# Fitting a nanobody to the AP-4 sigma subunit

The surface this nanobody covers is a patch of helices, strand residues and loops, with nonpolar side chains lying among charged ones. It belongs to AP-4 complex subunit sigma from Arabidopsis thaliana. However plausible they look, the structures and binding effects described here are computed, not measured.

Target sequence: MGIRFILMVNKQGQTRLAQYYEWLTLEERRALEGEIVRKCLARNDQQCSFVEHRNYKIVYRRYASLFFMVGVDDDENELAILEFIHLLVETMDKHFGNVCELDIMFHLEKAHFMLEEMVMNGCIVETSKANILSPIQLMDKAH

Starting nanobody: EVQLVESGGGLVQPGGSLTLSCAASGFTFSSYPMAWYRQAPGKKRELVAGIFNTRPPEYMDSVKGRFTISRDNAKNSVYLQMNSLRAEDTAVYYCAAERGLFKPYGDEYDYWGQGTLVTVSS

Predicted starting complex, target first:
Amino acid sequence: MGIRFILMVNKQGQTRLAQYYEWLTLEERRALEGEIVRKCLARNDQQCSFVEHRNYKIVYRRYASLFFMVGVDDDENELAILEFIHLLVETMDKHFGNVCELDIMFHLEKAHFMLEEMVMNGCIVETSKANILSPIQLMDKAH
Amino acid sequence: EVQLVESGGGLVQPGGSLTLSCAASGFTFSSYPMAWYRQAPGKKRELVAGIFNTRPPEYMDSVKGRFTISRDNAKNSVYLQMNSLRAEDTAVYYCAAERGLFKPYGDEYDYWGQGTLVTVSS
Repeated sequence: MGIRFILMVNKQGQTRLAQYYEWLTLEERRALEGEIVRKCLARNDQQCSFVEHRNYKIVYRRYASLFFMVGVDDDENELAILEFIHLLVETMDKHFGNVCELDIMFHLEKAHFMLEEMVMNGCIVETSKANILSPIQLMDKAH
Repeated sequence: EVQLVESGGGLVQPGGSLTLSCAASGFTFSSYPMAWYRQAPGKKRELVAGIFNTRPPEYMDSVKGRFTISRDNAKNSVYLQMNSLRAEDTAVYYCAAERGLFKPYGDEYDYWGQGTLVTVSS
């Protein structure tokens, strides 16, 4: 059970953030990302947000210019992953206010930090926006 | 129709300055974050600077202290003041507009200009 990787990809297919919870070589990551991105971006809005690729289920959601794609093993609940993606975007929006792709690109370290609070070893371990953001807010106050 | 038109590019000596302009039309300019990107020959397009409505502008490390982004909502325009130019700043510069990310069933286009060439050479 668990999340294997998380991708944030723009509509041009450029990966903005990638977090892996299993070991892959750089070449393997590039190949996997290329295949998944092509597959997900080719789908229209009427198709469901689930796609199978190799041994992964890919759960994805689009928020304006960005696609959030989460690779999970066969045992994971796809609806829980859709809710996780939405929670991540809501958490970013709470922090940045009217969050856009630029906020993420300028502050990739904060996006990674949020994911590290939410997910440990592929398991969702924190779902409180306040708890996710508390360490970041402390760091911002310290300048 | 949505249009972003960049201007102000040209040939400039190292250490020189240039001001890029981007005129916007066909959308509610004041509600959009605006950005400058650049693409050097053989390289990927990269973010340079961004400007928001109520937050301070942000810059990538490669241009901090040398470039200044600004906007004039009355003229629907965004500007990039480039100082202390270097050879590595040579690129086609693109103006872009983006909408907020928090719209669950995404429908927004990133609006892009056609670009303006900046060449830094002696």

Residues are numbered sequentially along each chain, not by an antibody scheme. Each round makes one or two swaps in the binding loops (CDRs) of the baseline, the best design so far.

## Round 1: Glu98 to Val

Problem: Binder Glu98, in CDR3, touches target Leu102 and lies near target Glu101. Does binding survive Glu98 to Val intact?

Solution: Yes, and it is predicted to improve. Valine rests against target Cys100 and Leu102, and probably helps by removing repulsion between neighboring negative charges. This becomes the baseline.

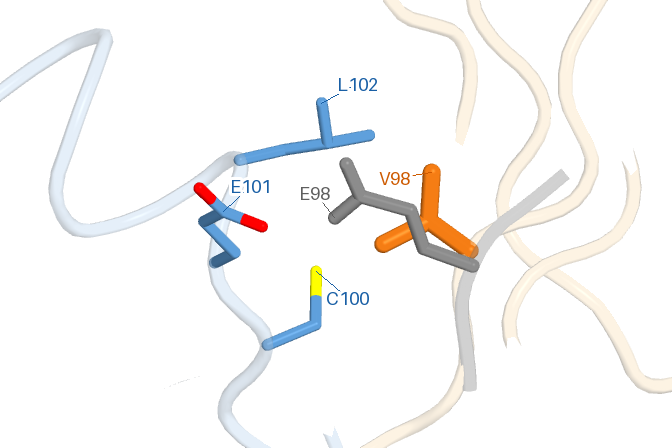
Glu98 to Val, with the old side chain gray, the new one orange, and target Cys100, Glu101 and Leu102 blue. Throughout, dashed lines are the polar contacts of just the one model drawn; the text counts only contacts that most of the models share.

## Round 2: Val98 to Leu

Problem: Binder Val98 touches target Cys100 and Leu102. If the binder carried Val98 to Leu, would binding get stronger?

Solution: No, it is predicted to weaken instead. Leucine keeps target Leu102 but loses Cys100. Although contacts form elsewhere, the longer side chain seems to fit less well. Valine stays.

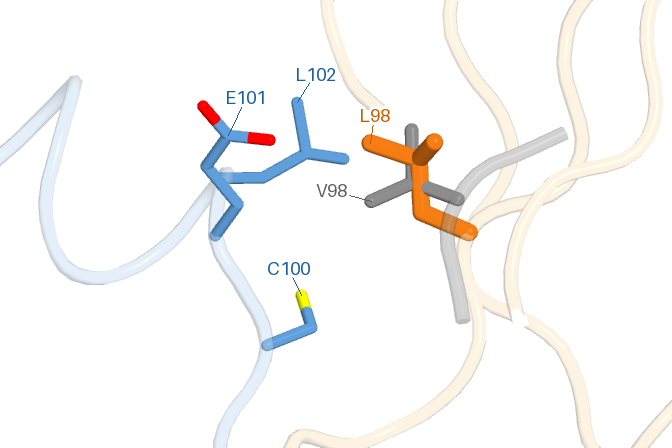
Val98 to Leu beside target Cys100, Glu101 and Leu102.

## Round 3: Phe102 to Leu, Tyr109 to Phe

Problem: In CDR3, binder Phe102 meets target Tyr63, His86, Val89, Glu90 and Asp93, while binder Tyr109 grazes target Lys11 and Arg62. What's the binding outcome of Phe102 to Leu with Tyr109 to Phe?

Solution: A slight predicted improvement, and both swaps are kept. Leucine retains target Tyr63, Val89 and Asp93, the new phenylalanine has no lasting partner, and binder Asp110 gains a salt bridge to target Lys11. A smaller nonpolar residue apparently suffices at 102, though neither swap can be credited alone.

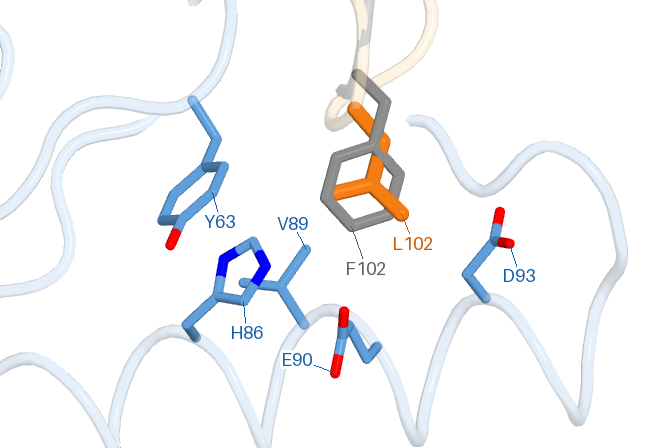
Phe102 to Leu among target Tyr63, His86, Val89, Glu90 and Asp93.

## Round 4: Val98 to Gln

Problem: Binder Val98 sits against target Cys100 and Leu102. Is Val98 to Gln deleterious to binding?

Solution: Yes, deleterious as modelled, so valine stays. Glutamine hydrogen-bonds to target Glu101 but gives up Cys100, and binder Asp110 loses its salt bridge. The hydrogen bond seemingly cannot replace a compact nonpolar fit.

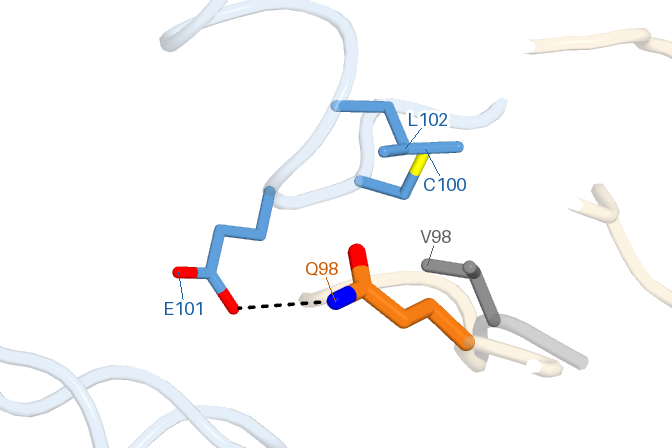
Val98 to Gln near target Cys100, Glu101 and Leu102.

## Round 5: Phe52 to Leu

Problem: Binder Phe52, in CDR2, leans on target Leu102. Does binding survive Phe52 to Leu intact?

Solution: No, predicted binding weakens slightly. Leucine only brushes target Cys100, Leu102 and Asp103, perhaps because it loses the ring's surface and offers nothing in exchange. The baseline stands.

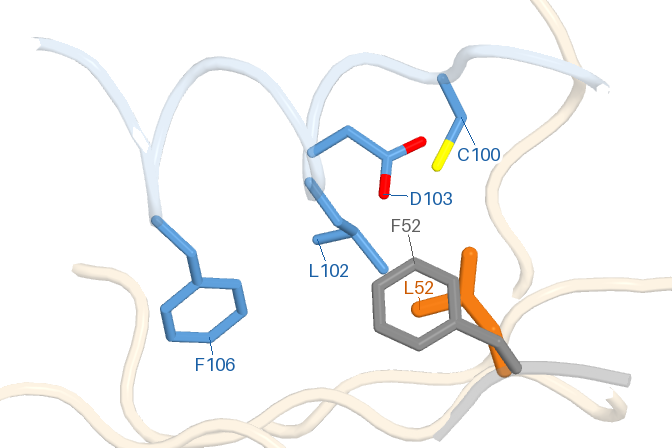
Phe52 to Leu facing target Cys100, Leu102, Asp103 and Phe106.

## Round 6: Val98 to Glu, Glu108 to Asp

Problem: Binder Val98 touches target Cys100 and Leu102, and CDR3's Glu108 forms salt bridges with target Lys11 and Arg62. With Val98 to Glu and Glu108 to Asp, would binding get stronger?

Solution: No, it is expected to weaken, and neither is kept. Negative charge returns beside target Glu101, while the shorter aspartate trades the salt bridges for a hydrogen bond to target Gln47. Either could be responsible.

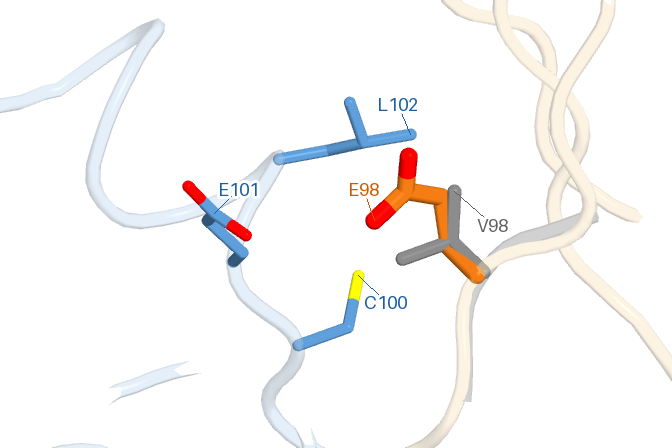
Val98 to Glu beside target Cys100, Glu101 and Leu102.

## Round 7: Val98 to Gln, Arg99 to Ile

Problem: Binder Val98 contacts target Cys100 and Leu102, while binder Arg99 skims target Ala64 and Cys100. What's the binding outcome of Val98 to Gln with Arg99 to Ile?

Solution: A slight predicted reduction, so the baseline holds. Both residues keep much the same partners. The cost may lie elsewhere, as binder Arg55 loses its hydrogen bond to target Phe96 and binder Asp110 its salt bridge.

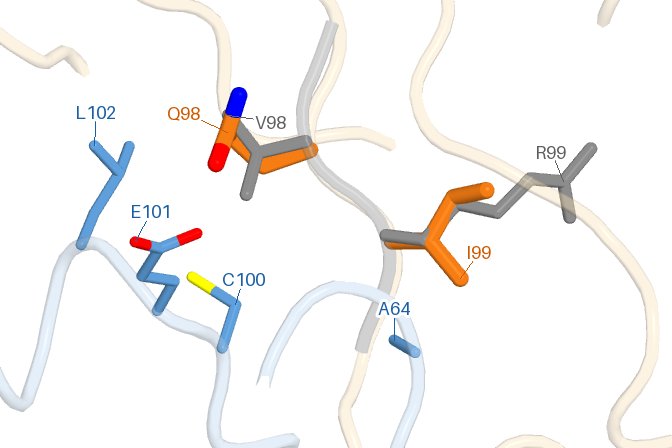
Val98 to Gln and Arg99 to Ile, with target Ala64, Cys100, Glu101 and Leu102.

## Round 8: Arg55 to Tyr, Glu58 to Asn

Problem: In CDR2, binder Arg55 hydrogen-bonds to target Phe96's backbone and pairs with target Asp103. Binder Glu58 contacts target Phe106 and His107, close to that same aspartate. Is Arg55 to Tyr with Glu58 to Asn deleterious?

Solution: No, the pair is predicted to be advantageous and joins the baseline. Tyrosine hydrogen-bonds to target His95 and Asp140 and lies against Phe96, His107 and Lys110. Asparagine keeps target Phe106 without repelling Asp103. Broader ring contact and relieved repulsion may both contribute.

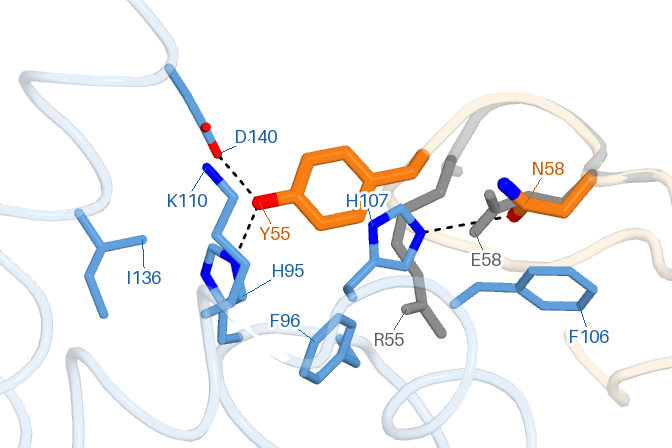
Arg55 to Tyr and Glu58 to Asn, with the old binder overlaid on the new pose, near target His95, Phe96, Phe106, His107 and Asp140.

## Round 9: Gly100 to Tyr, Glu108 to Met

Problem: In CDR3, binder Gly100 lightly meets target Ala64 and Asn98 through Cys100, while binder Glu108 now bonds with target Gln47 and Arg62. Does binding survive Gly100 to Tyr with Glu108 to Met?

Solution: No, predicted binding weakens greatly, and both are dropped. Tyrosine reaches target Asn98, but methionine finds no stable partner. Losing glycine's flexibility, glutamate's polar bonds, or both could explain it.

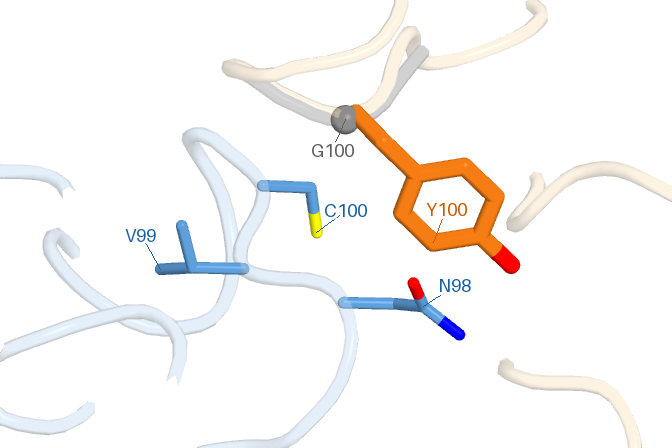
Gly100 to Tyr beside target Asn98, Val99 and Cys100.

## Round 10: Phe52 to Thr

Problem: Binder Phe52 now spans target Cys100, Leu102, Asp103 and Phe106. If the binder carried Phe52 to Thr, would binding get stronger?

Solution: No, computed binding stays about the same, and phenylalanine remains. Threonine touches target Leu102 and hydrogen-bonds to Asp103, which may offset the lost ring as leucine cannot.

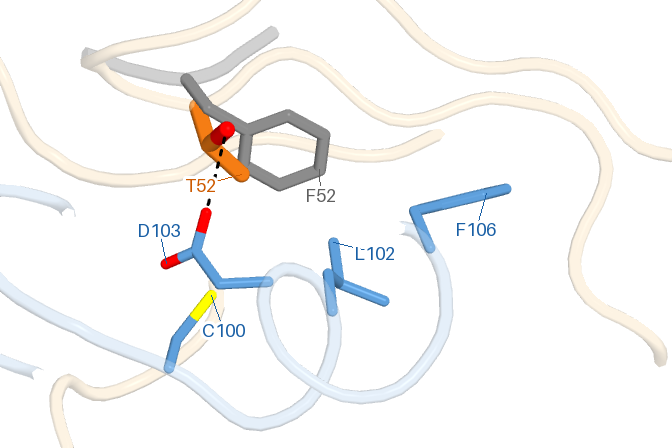
Phe52 to Thr facing target Cys100, Leu102, Asp103 and Phe106.

## Round 11: Asn53 to Ser, Arg99 to Val

Problem: CDR2's Asn53 hydrogen-bonds to target Gly97's backbone, and binder Arg99 touches target Ala64. What's the binding outcome of Asn53 to Ser with Arg99 to Val?

Solution: No meaningful shift is predicted. Both replacements preserve those contacts, suggesting that smaller side chains can do the same jobs. The baseline is unchanged.

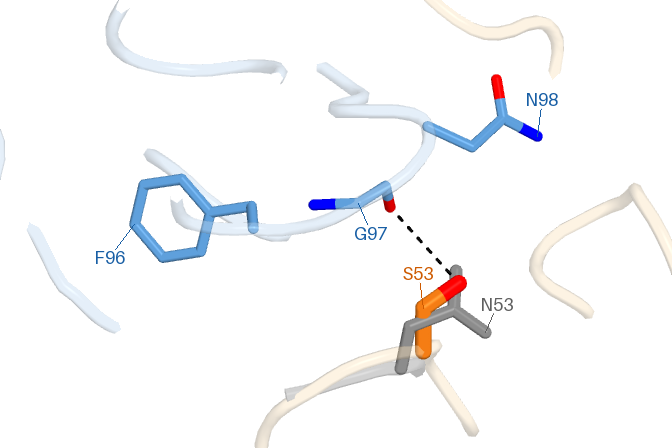
Asn53 to Ser near target Phe96, Gly97 and Asn98.

## Round 12: Tyr32 to Asn, Val98 to Trp

Problem: CDR1's Tyr32 grazes target Asn98, and binder Val98 meets target Cys100 and Leu102. Is Tyr32 to Asn with Val98 to Trp deleterious?

Solution: Yes, severely so in the prediction, and neither stays. Asparagine remains peripheral, while tryptophan keeps valine's partners and hydrogen-bonds to target Glu101. Its bulk may disturb the fit, since binder Pro33, Leu47 and Phe52 lose contacts, but its effect is not isolated.

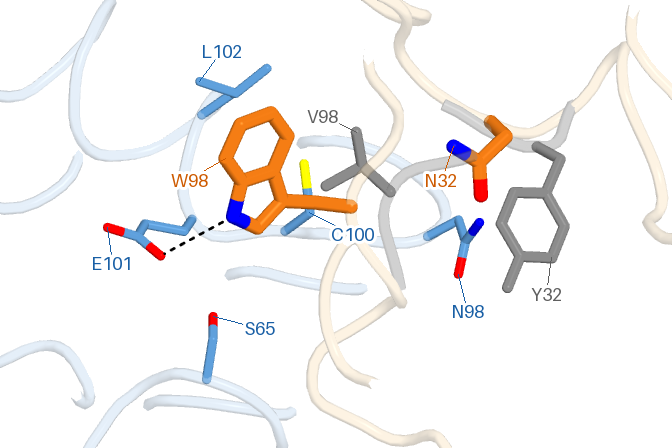
Val98 to Trp and Tyr32 to Asn, with target Asn98, Cys100, Glu101 and Leu102.

## Round 13: Tyr105 to Gln, Phe109 to Tyr

Problem: In CDR3, binder Tyr105 has no consistent partner, and Phe109 just reaches target Lys11. Does binding survive Tyr105 to Gln with Phe109 to Tyr?

Solution: Yes, intact as modelled. The replacements engage the target as little as before, which probably explains the tolerance. Neither is adopted.

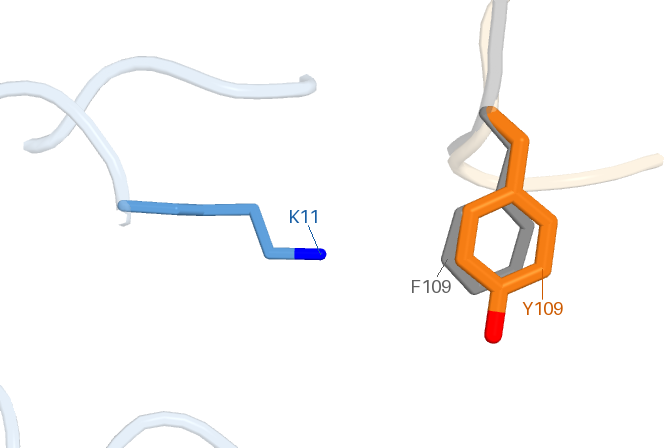
Phe109 to Tyr near target Lys11.

## Round 14: Pro33 to Asn, Asn58 to Tyr

Problem: CDR1's Pro33 rests on target Asn98 and Cys100, and binder Asn58 on target Phe106. With Pro33 to Asn and Asn58 to Tyr, would binding get stronger?

Solution: No, it is predicted to stay about level, so the baseline holds. The new asparagine hydrogen-bonds to target Asp103 and Asn98's backbone, and tyrosine keeps target Phe106. Contacts lost by binder Phe52, Met60 and Val98 may cancel the gains.

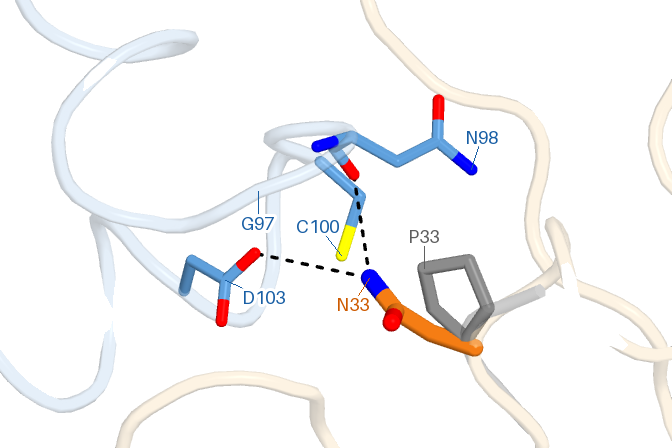
Pro33 to Asn among target Gly97, Asn98, Cys100 and Asp103.

## Round 15: Val98 to Trp, Leu102 to Lys

Problem: Binder Val98 touches target Cys100 and Leu102. The binder's own Leu102 lies against target Tyr63, Val89, Glu90 and Asp93. What's the binding outcome of Val98 to Trp with Leu102 to Lys?

Solution: A large predicted reduction, and both are discarded. Tryptophan retains valine's contacts, while lysine touches only target Asp93 and Asn98. Crowding at binder position 98 and lost nonpolar contact at 102 are both plausible causes.

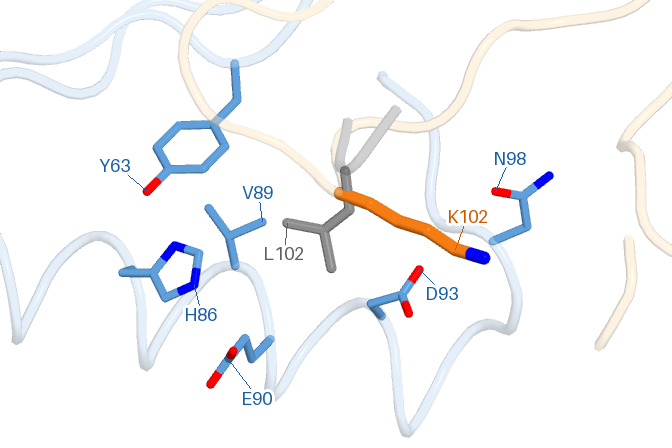
Leu102 to Lys among target Tyr63, Val89, Glu90, Asp93 and Asn98.

## Round 16: Phe109 to Glu

Problem: Binder Phe109 makes glancing contact with target Lys11. Is Phe109 to Glu deleterious?

Solution: No, it is predicted to be neutral, and phenylalanine stays. Glutamate forms a salt bridge with target Lys11, perhaps worth little at the interface's edge, where water competes for charges.

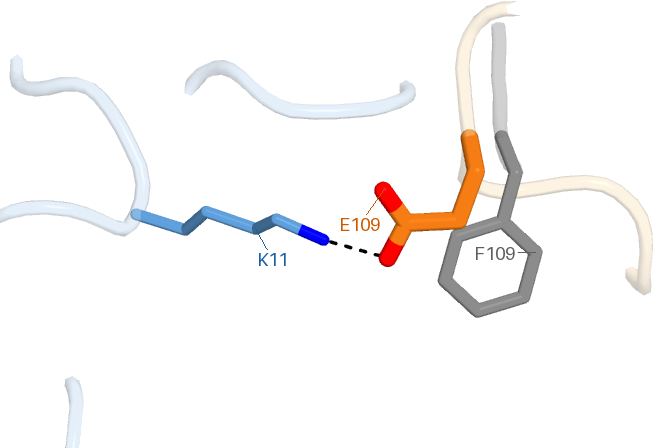
Phe109 to Glu beside target Lys11.

## Round 17: Asn58 to Leu, Glu108 to Asp

Problem: Binder Asn58 touches target Phe106, and binder Glu108 bonds with target Gln47 and Arg62. Does binding survive Asn58 to Leu with Glu108 to Asp?

Solution: No, modelled binding weakens sharply, and the baseline stands. Leucine keeps target Phe106, but aspartate holds no partner, and binder Arg99 ends up near the likewise positive target Lys11 and Arg62. Aspartate's shorter reach is a possible cause, though leucine may contribute.

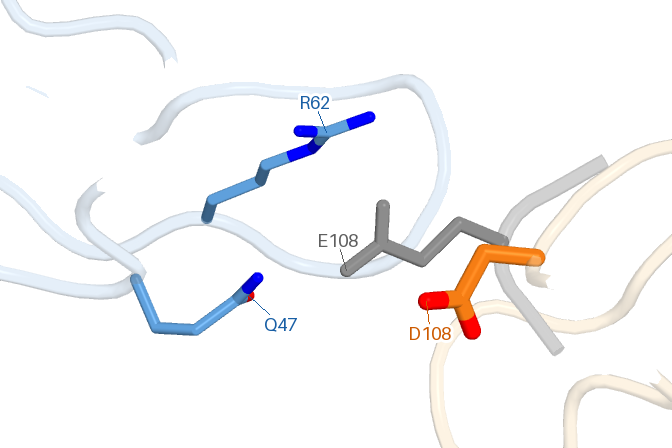
Glu108 to Asp near target Gln47 and Arg62.

## Round 18: Phe52 to Met, Tyr55 to Gln

Problem: Binder Phe52 covers target Cys100, Leu102, Asp103 and Phe106, while binder Tyr55 engages target His95, Phe96, His107, Lys110 and Asp140. With Phe52 to Met and Tyr55 to Gln, would binding get stronger?

Solution: No, it is predicted to become far weaker, and neither is kept. Methionine retains only target Leu102 and Phe106, glutamine only target Phe96 and His107, and binder Asn53 lets go of target Gly97. Removing both rings probably loosens CDR2's hold.

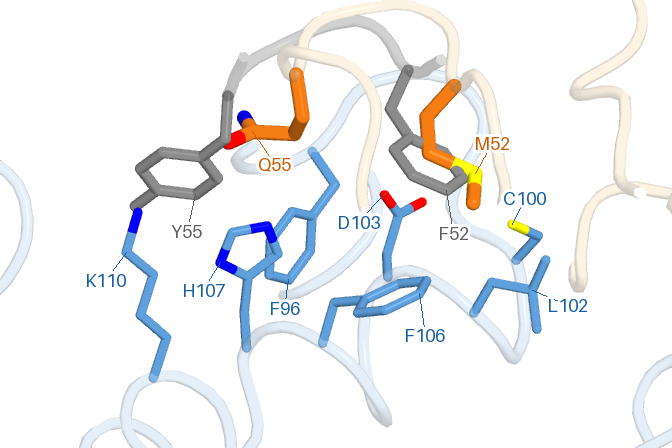
Tyr55 to Gln and Phe52 to Met, with target Phe96, Leu102, Phe106 and His107.

## The resulting design

The best design overall comes from round 8 and carries Arg55 to Tyr, Glu58 to Asn, Glu98 to Val, Phe102 to Leu and Tyr109 to Phe. Its predicted binding is far better than the starting nanobody's, and its interface is modelled with confidence.

Final sequence: EVQLVESGGGLVQPGGSLTLSCAASGFTFSSYPMAWYRQAPGKKRELVAGIFNTYPPNYMDSVKGRFTISRDNAKNSVYLQMNSLRAEDTAVYYCAAVRGLLKPYGDEFDYWGQGTLVTVSS

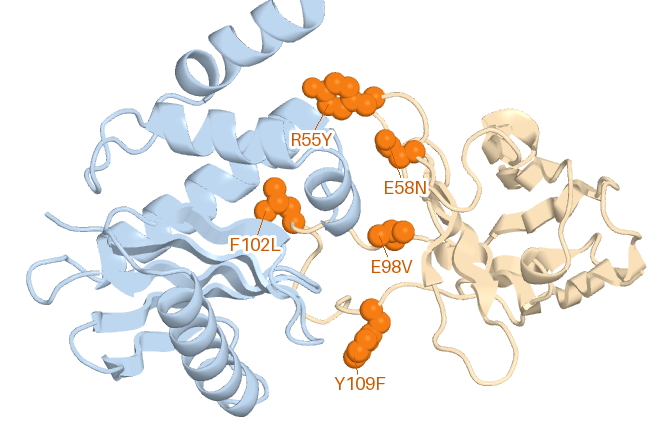
The final complex, with the target pale blue, the binder pale orange, and side chains that differ from the start as orange spheres.

## What this target wants from a binder

In CDR3, the predictions favor a compact, nonpolar valine at 98, beside target Cys100, Glu101 and Leu102. They also favor a nonpolar residue at binder position 102, against target Tyr63 and Val89. Glutamate appears preferable at binder 108, within reach of target Gln47 and Arg62, though it is only ever replaced alongside another swap. Binder Leu101, never varied, nestles among target Tyr63, Leu66 and Phe68 and bonds backbone to backbone with target Val99.

In CDR2, the predictions favor tyrosine at 55, reaching target His95 and Asp140, together with uncharged asparagine at 58. Binder position 52 accepts either phenylalanine's broad ring or threonine's hydrogen bond. Binder positions 53, 99, 105 and 109 appear more forgiving.

The predictions argue against acidic or longer side chains at binder 98. With less certainty, because the swaps come in pairs, they also disfavor bulk at 100, lysine at 102, and losing the rings at 52 and 55 together. An added hydrogen bond or salt bridge does not by itself ensure better predicted binding.